Interviewer: The target is a DUF1330 domain-containing protein from Pseudomonadota: MSQHKPAYLVASIELPQGHASLADYAQAAMPIFKAHGAEVLVAGTSDQSVEVLEGNWLGSDAKLSLVKFPSMQHLKTCLNSDEYLTIKHLRTDIVDSNFSVAID

The starting minibinder is: SKTEEEELREAMREFKRRAQISIDRYLKKVFPEEAKKKRSAELTEEDLKTPDFFAFADEFREILRDYEEKVEEIKAKFS

Co-folded model of the target and the binder:
Amino acid sequence: MSQHKPAYLVASIELPQGHASLADYAQAAMPIFKAHGAEVLVAGTSDQSVEVLEGNWLGSDAKLSLVKFPSMQHLKTCLNSDEYLTIKHLRTDIVDSNFSVAID
Amino acid sequence: SKTEEEELREAMREFKRRAQISIDRYLKKVFPEEAKKKRSAELTEEDLKTPDFFAFADEFREILRDYEEKVEEIKAKFS
């Protein structure tokens, strides 16, 4: 008997200058992630920014997001789902690219 | 004396600190032009097949394991 390894969606993003917000994306994405079994460990829209010490390439306002899925397949199914792809633009319209990886 | 919530919050802060340093180091090494411009970068499938990414992923798994162990320790302390 083997255990399925959880998979983690890790994202770090610095919002464009000004007052752009990912609040609409977070509101739409959160229930989708949870419907796919995810546990949001760190919300990228929270005010819990990383305190700058040294070596920070994204600046002191970089937002970290950490989402735990039951498996890599759950993670991939979620991110490729029609419901997620319908609302993905709420993030990609604000940020052209971001650091985002899946690690199991 | 600290509450469970305070200890969990401190553990999360330490995790965030270590995670962001690890991510920053990797991005500066692999995407130096994006780092100079302070832009986010999106990894391609080819990036995920490199020794630099494997080293980053190993480091990140260690950071995550340390965080998860600390959370279990805290929960056991207050159970």

Designer: All structures and outcomes here are computed predictions, untested by experiment.

Interviewer: Binder Lys49 has no steady target contact. Does the K49E candidate bind less or more avidly than the start?

Designer: Equally avidly, by prediction. Glu49 is also unengaged, which probably explains why reversing the charge matters little. The start remains the parent, the best design so far.

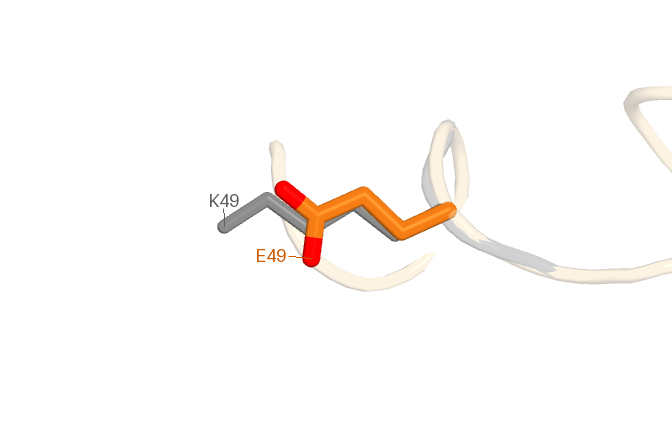
K49E is shown with the old side chain gray and the new orange; target residues, otherwise blue, are too distant to appear. Only one of the repeated predictions is pictured each time, with dashes for its possible hydrogen bonds; the text counts only contacts that most of the models share.

Interviewer: Binder Ser40, in a loop, rests against target Asn98. Would S40R make the complex more or less stable?

Designer: About equally stable, as modelled. Arginine only grazes target Ser97 and Asn98, so its length apparently adds little.

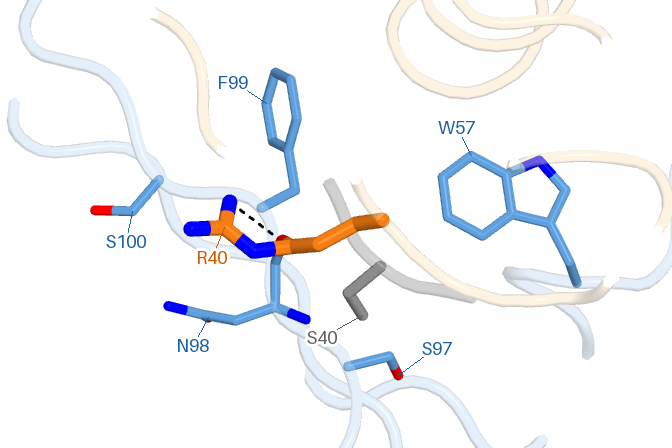
S40R is shown with target Ser97, Asn98 and Phe99.

Interviewer: Binder Phe56, in helix 4, meets target Phe99. Any binding penalty from F56V?

Designer: Yes, a predicted penalty. No reliable pose emerges, but valine may be too short to replace the contact between aromatic rings.

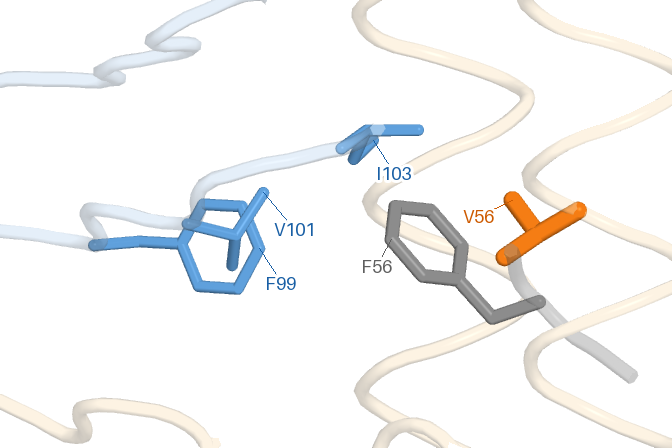
F56V is shown with target Phe99, Val101 and Ile103.

Interviewer: Binder Glu68 hydrogen-bonds to target Tyr8. If I introduce E68Y, does binding go down?

Designer: No, predicted binding holds steady. Tyrosine merely brushes target Tyr8, Leu41 and Lys68, suggesting that the hydrogen bond is dispensable.

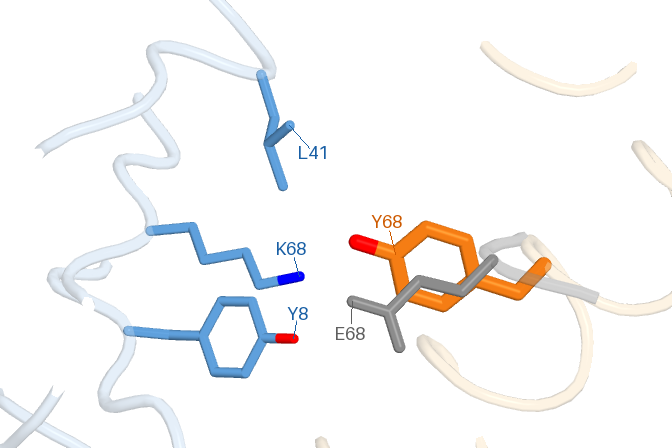
E68Y is shown with target Tyr8, Leu41 and Lys68.

Interviewer: Binder Leu48 just reaches target Val101. Does the L48I candidate hold on more tightly?

Designer: Seemingly not; its modelled grip stays similar. Isoleucine loses that marginal contact, which probably contributes little.

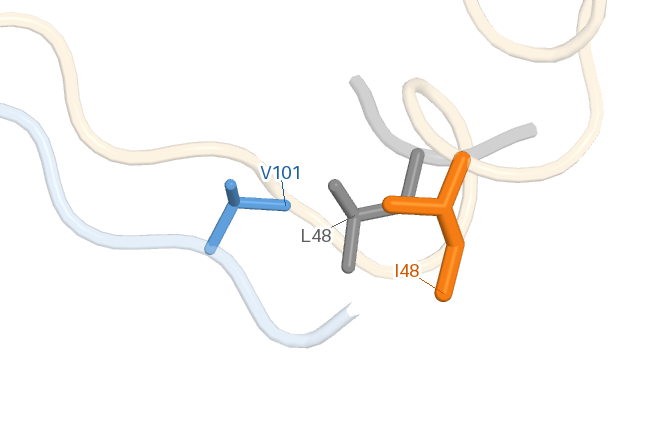
L48I is shown with target Val101.

Interviewer: Binder Phe53, in helix 4, lies against target Val101. Is binding lower or higher after F53V?

Designer: Lower, by prediction. The pose is uncertain, so I can only infer that valine covers this hydrophobic spot less well than a ring.

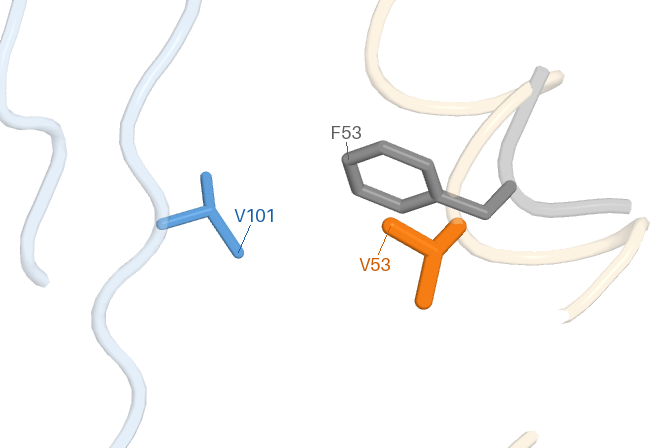
F53V is shown with target Val101.

Interviewer: Binder Leu43, in a loop, touches target Phe99 and Val101. Does the L43I candidate bind less or more avidly than the parent?

Designer: Equally avidly, as computed. Isoleucine keeps both contacts, so either hydrophobic shape appears to serve.

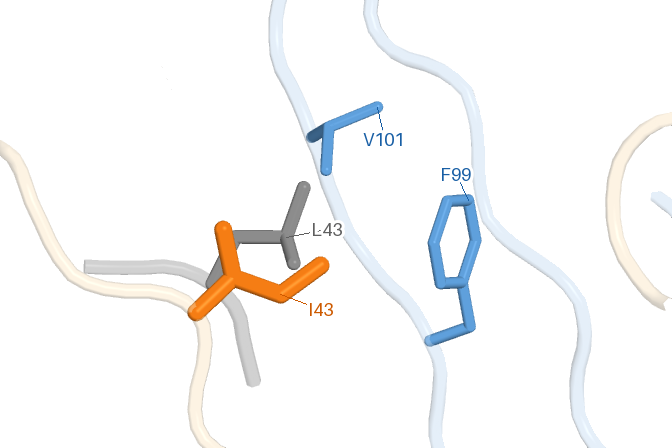
L43I is shown with target Phe99 and Val101.

Interviewer: Binder Phe53 covers target Val101, while binder Arg61 meets target Ile103 and hydrogen-bonds to the Asp104 backbone. Would F53D with R61E make the complex more or less stable?

Designer: Less stable in the prediction, with no dependable pose. Charge on a hydrophobic patch could hurt, as could glutamate near target Asp104, but their effects cannot be separated.

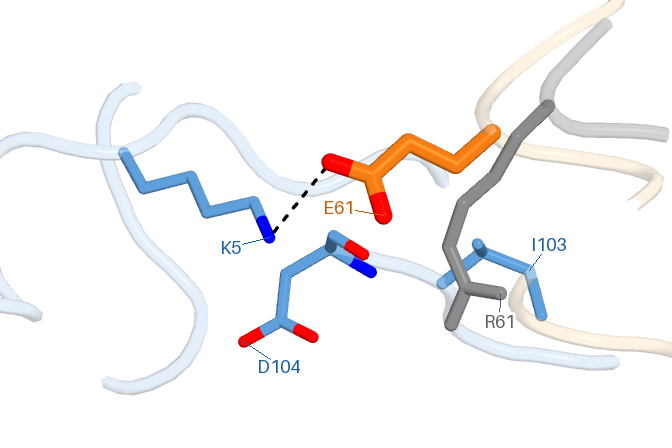
R61E is shown with target Lys5, Ile103 and Asp104.

Interviewer: In helix 1, binder Lys16 touches target Val42, Gln48 and Leu64, and binder Asp24 touches target Trp57. Any penalty from K16R with D24E?

Designer: None predicted, and no bonus either. Arginine keeps only target Leu64, and glutamate disengages. A new hydrogen bond from the binder's Lys38 backbone to target Ser97 may compensate.

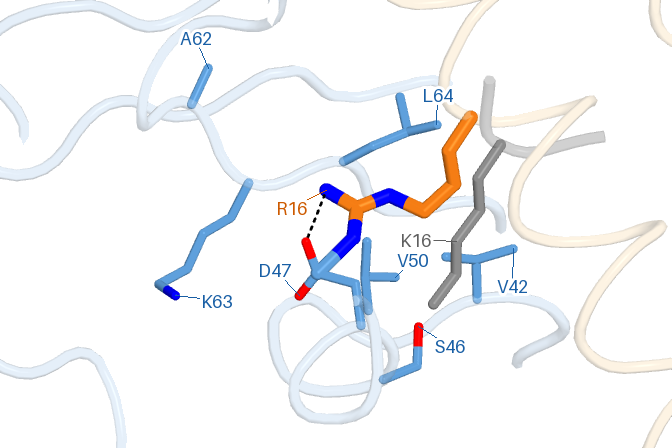
K16R is shown with target Val42, Ser46, Asp47 and Leu64.

Interviewer: Binder Ala35, in helix 2, sits against target Trp57. If I introduce A35T, does binding go down?

Designer: No, it is expected to hold steady. Threonine makes no lasting contact, suggesting that alanine's is minor.

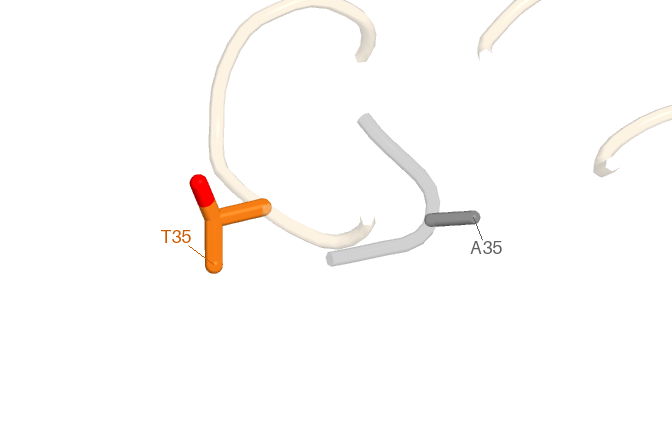
A35T is shown with no target residue near enough to draw.

Interviewer: Binder Arg39, in a loop, skims target Leu58 and Asp96. Does the R39K candidate hold on more tightly?

Designer: Seemingly not; its predicted grip loosens, and its placement becomes uncertain. The charge is preserved, and those faint contacts don't explain the loss.

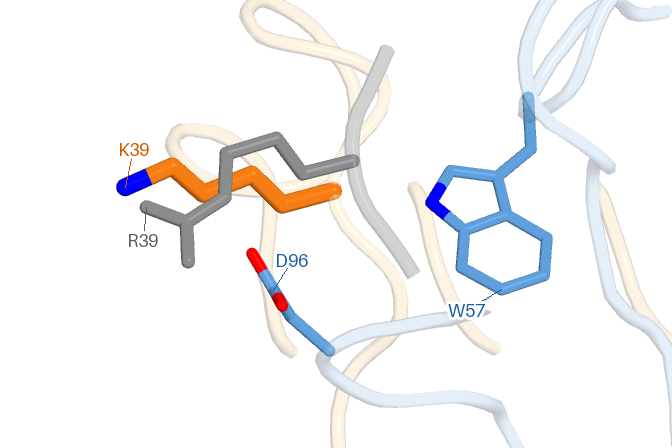
R39K is shown with target Trp57 and Asp96.

Interviewer: Binder Glu34 has no consistent target partner. Is binding lower or higher after E34M?

Designer: Neither; essentially the same, as modelled. Methionine finds no partner either, so its hydrophobicity probably goes unused.

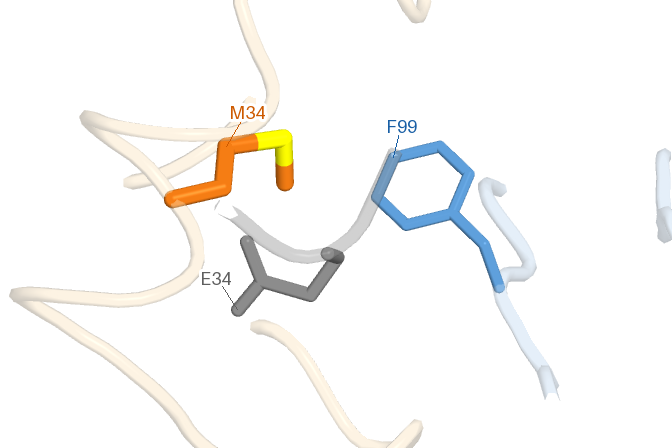
E34M is shown with target Phe99.

Interviewer: Binder Lys28 leans on target Trp57. Does the K28Q candidate bind less or more avidly?

Designer: Equally avidly, by prediction. Glutamine only grazes target Gly55, and binder Asp24 also leaves the tryptophan, so those contacts seem expendable. The parent is still the starting design.

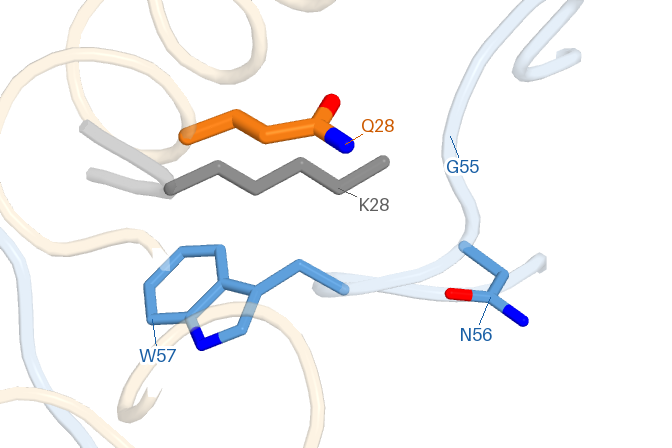
K28Q is shown with target Gly55, Asn56 and Trp57.

Interviewer: Binder Met12 in helix 1 touches target Val42, and binder Phe60 in helix 4 touches target Val10 and Ile103. Would M12V with F60L make the complex more or less stable?

Designer: Far more stable, by prediction, and this becomes the parent. Valine keeps target Val42, and leucine keeps target Ile103. Binder Lys16, Ala19 and Gln20 gain contacts with target Val50, Leu64 and Val52, respectively, while some packing on target Ser12, Phe99 and Val101 is lost. Smaller hydrophobic side chains may let the helices settle better against the target's strands, though neither substitution can be credited alone.

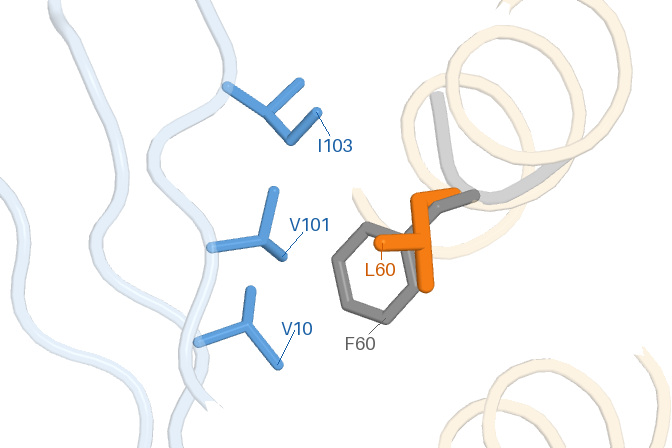
F60L is shown with target Val10, Val101 and Ile103.

Interviewer: The binder's own Leu64 now touches target Tyr8, Leu66 and Ile103. Any penalty from L64V?

Designer: None; it's a predicted bonus, and it carries forward. Valine retains target Tyr8 and Leu66, and binder Tyr67 gains a hydrogen bond to the target's Leu41 backbone. Binder Phe15 loses target Leu64, and binder Leu60 loses target Ile103. The shorter side chain may allow this end of helix 4 a closer approach.

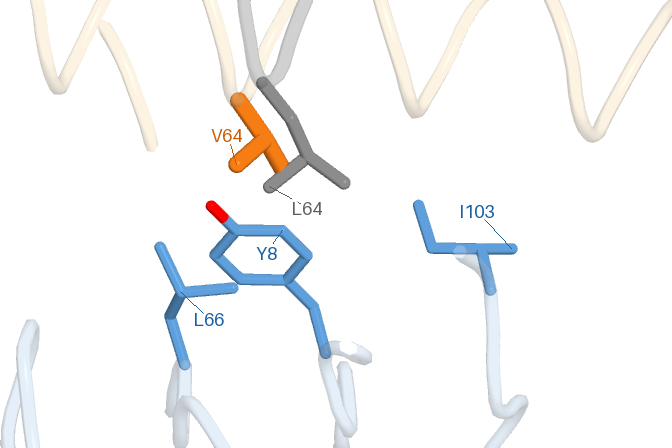
L64V is shown with target Tyr8, Leu66 and Ile103.

Interviewer: Binder Leu27, in helix 1, rests on target Trp57 and Phe99. If I introduce L27K, does binding go down?

Designer: No, predicted binding goes up, making this the parent. Lysine still lies against target Phe99 and hydrogen-bonds to target Ser97; its hydrocarbon stem and polar tip plausibly suit that mixed surface. The pose also shifts: binder Arg9 meets target Asp47, binder Arg13 forms a salt bridge with it, and binder Lys16 hydrogen-bonds to the target's Ala43 backbone. The gain may partly arise there.

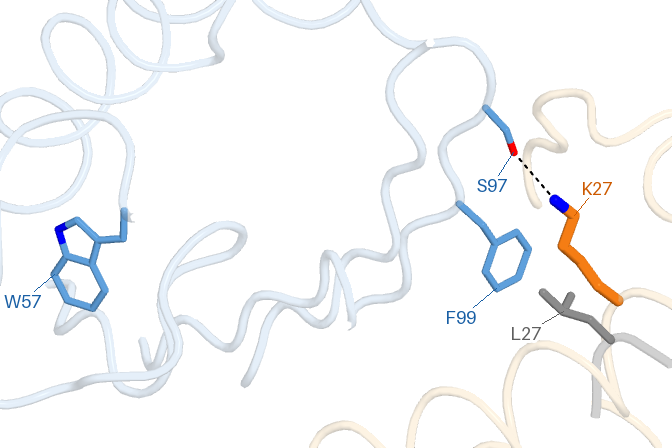
L27K is shown with target Trp57, Ser97 and Phe99.

Interviewer: Binder Ala19 sits against target Leu64. Does the A19L candidate hold on more tightly?

Designer: Seemingly not; its predicted grip loosens greatly, so the parent stays. Leucine reaches target Val10 as well as Leu64, but binder Arg9 and Arg13 lose target Asp47, and binder Ile23 loses target Ser12. The added bulk probably wedges helix 1 out of position.

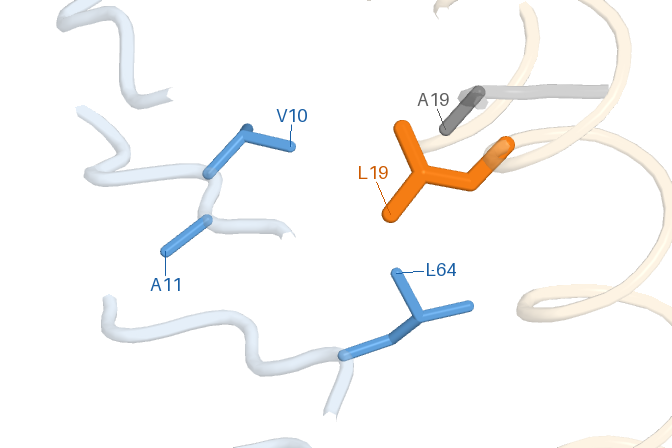
A19L is shown with target Val10, Ala11 and Leu64.

Interviewer: Which candidate is best overall?

Designer: The one carrying M12V, L27K, F60L and L64V, predicted to bind far better than the start: SKTEEEELREAVREFKRRAQISIDRYKKKVFPEEAKKKRSAELTEEDLKTPDFFAFADELREIVRDYEEKVEEIKAKFS

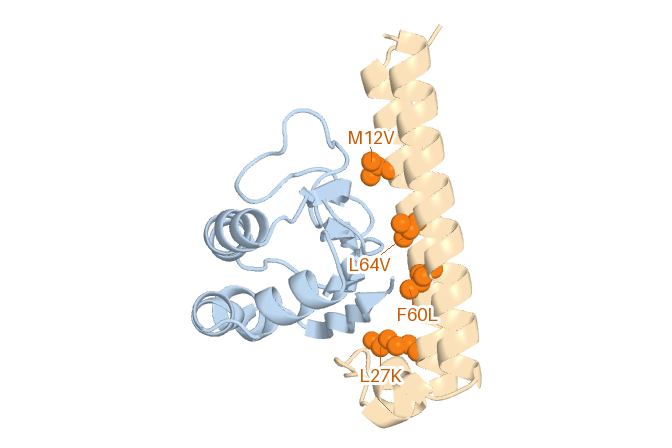
The final complex shows the target in pale blue and the binder in pale orange, with side chains that differ from the start as orange spheres.

Interviewer: What does this target want from a binder?

Designer: The predictions favor hydrophobic cover for its strands. Binder Phe53 and Phe56 cover target Val101 and Phe99, helped by leucine or isoleucine at 43, while binder Phe15 and Tyr67 cover target Val42 and Leu66. Elsewhere in the binder, compact side chains are favored: alanine at 19, valine at 64, and Val12 with Leu60 as a pair.

Around that core, the favored design places polar links from binder Lys27 to target Ser97, from binder Arg13 to target Asp47, and from binder Lys16 and Tyr67 to the target's backbone. In the binder, the predictions argue against leucine at 19, valine at 53 or 56, acidic residues at 53 and 61 together, and, for unclear reasons, lysine at 39.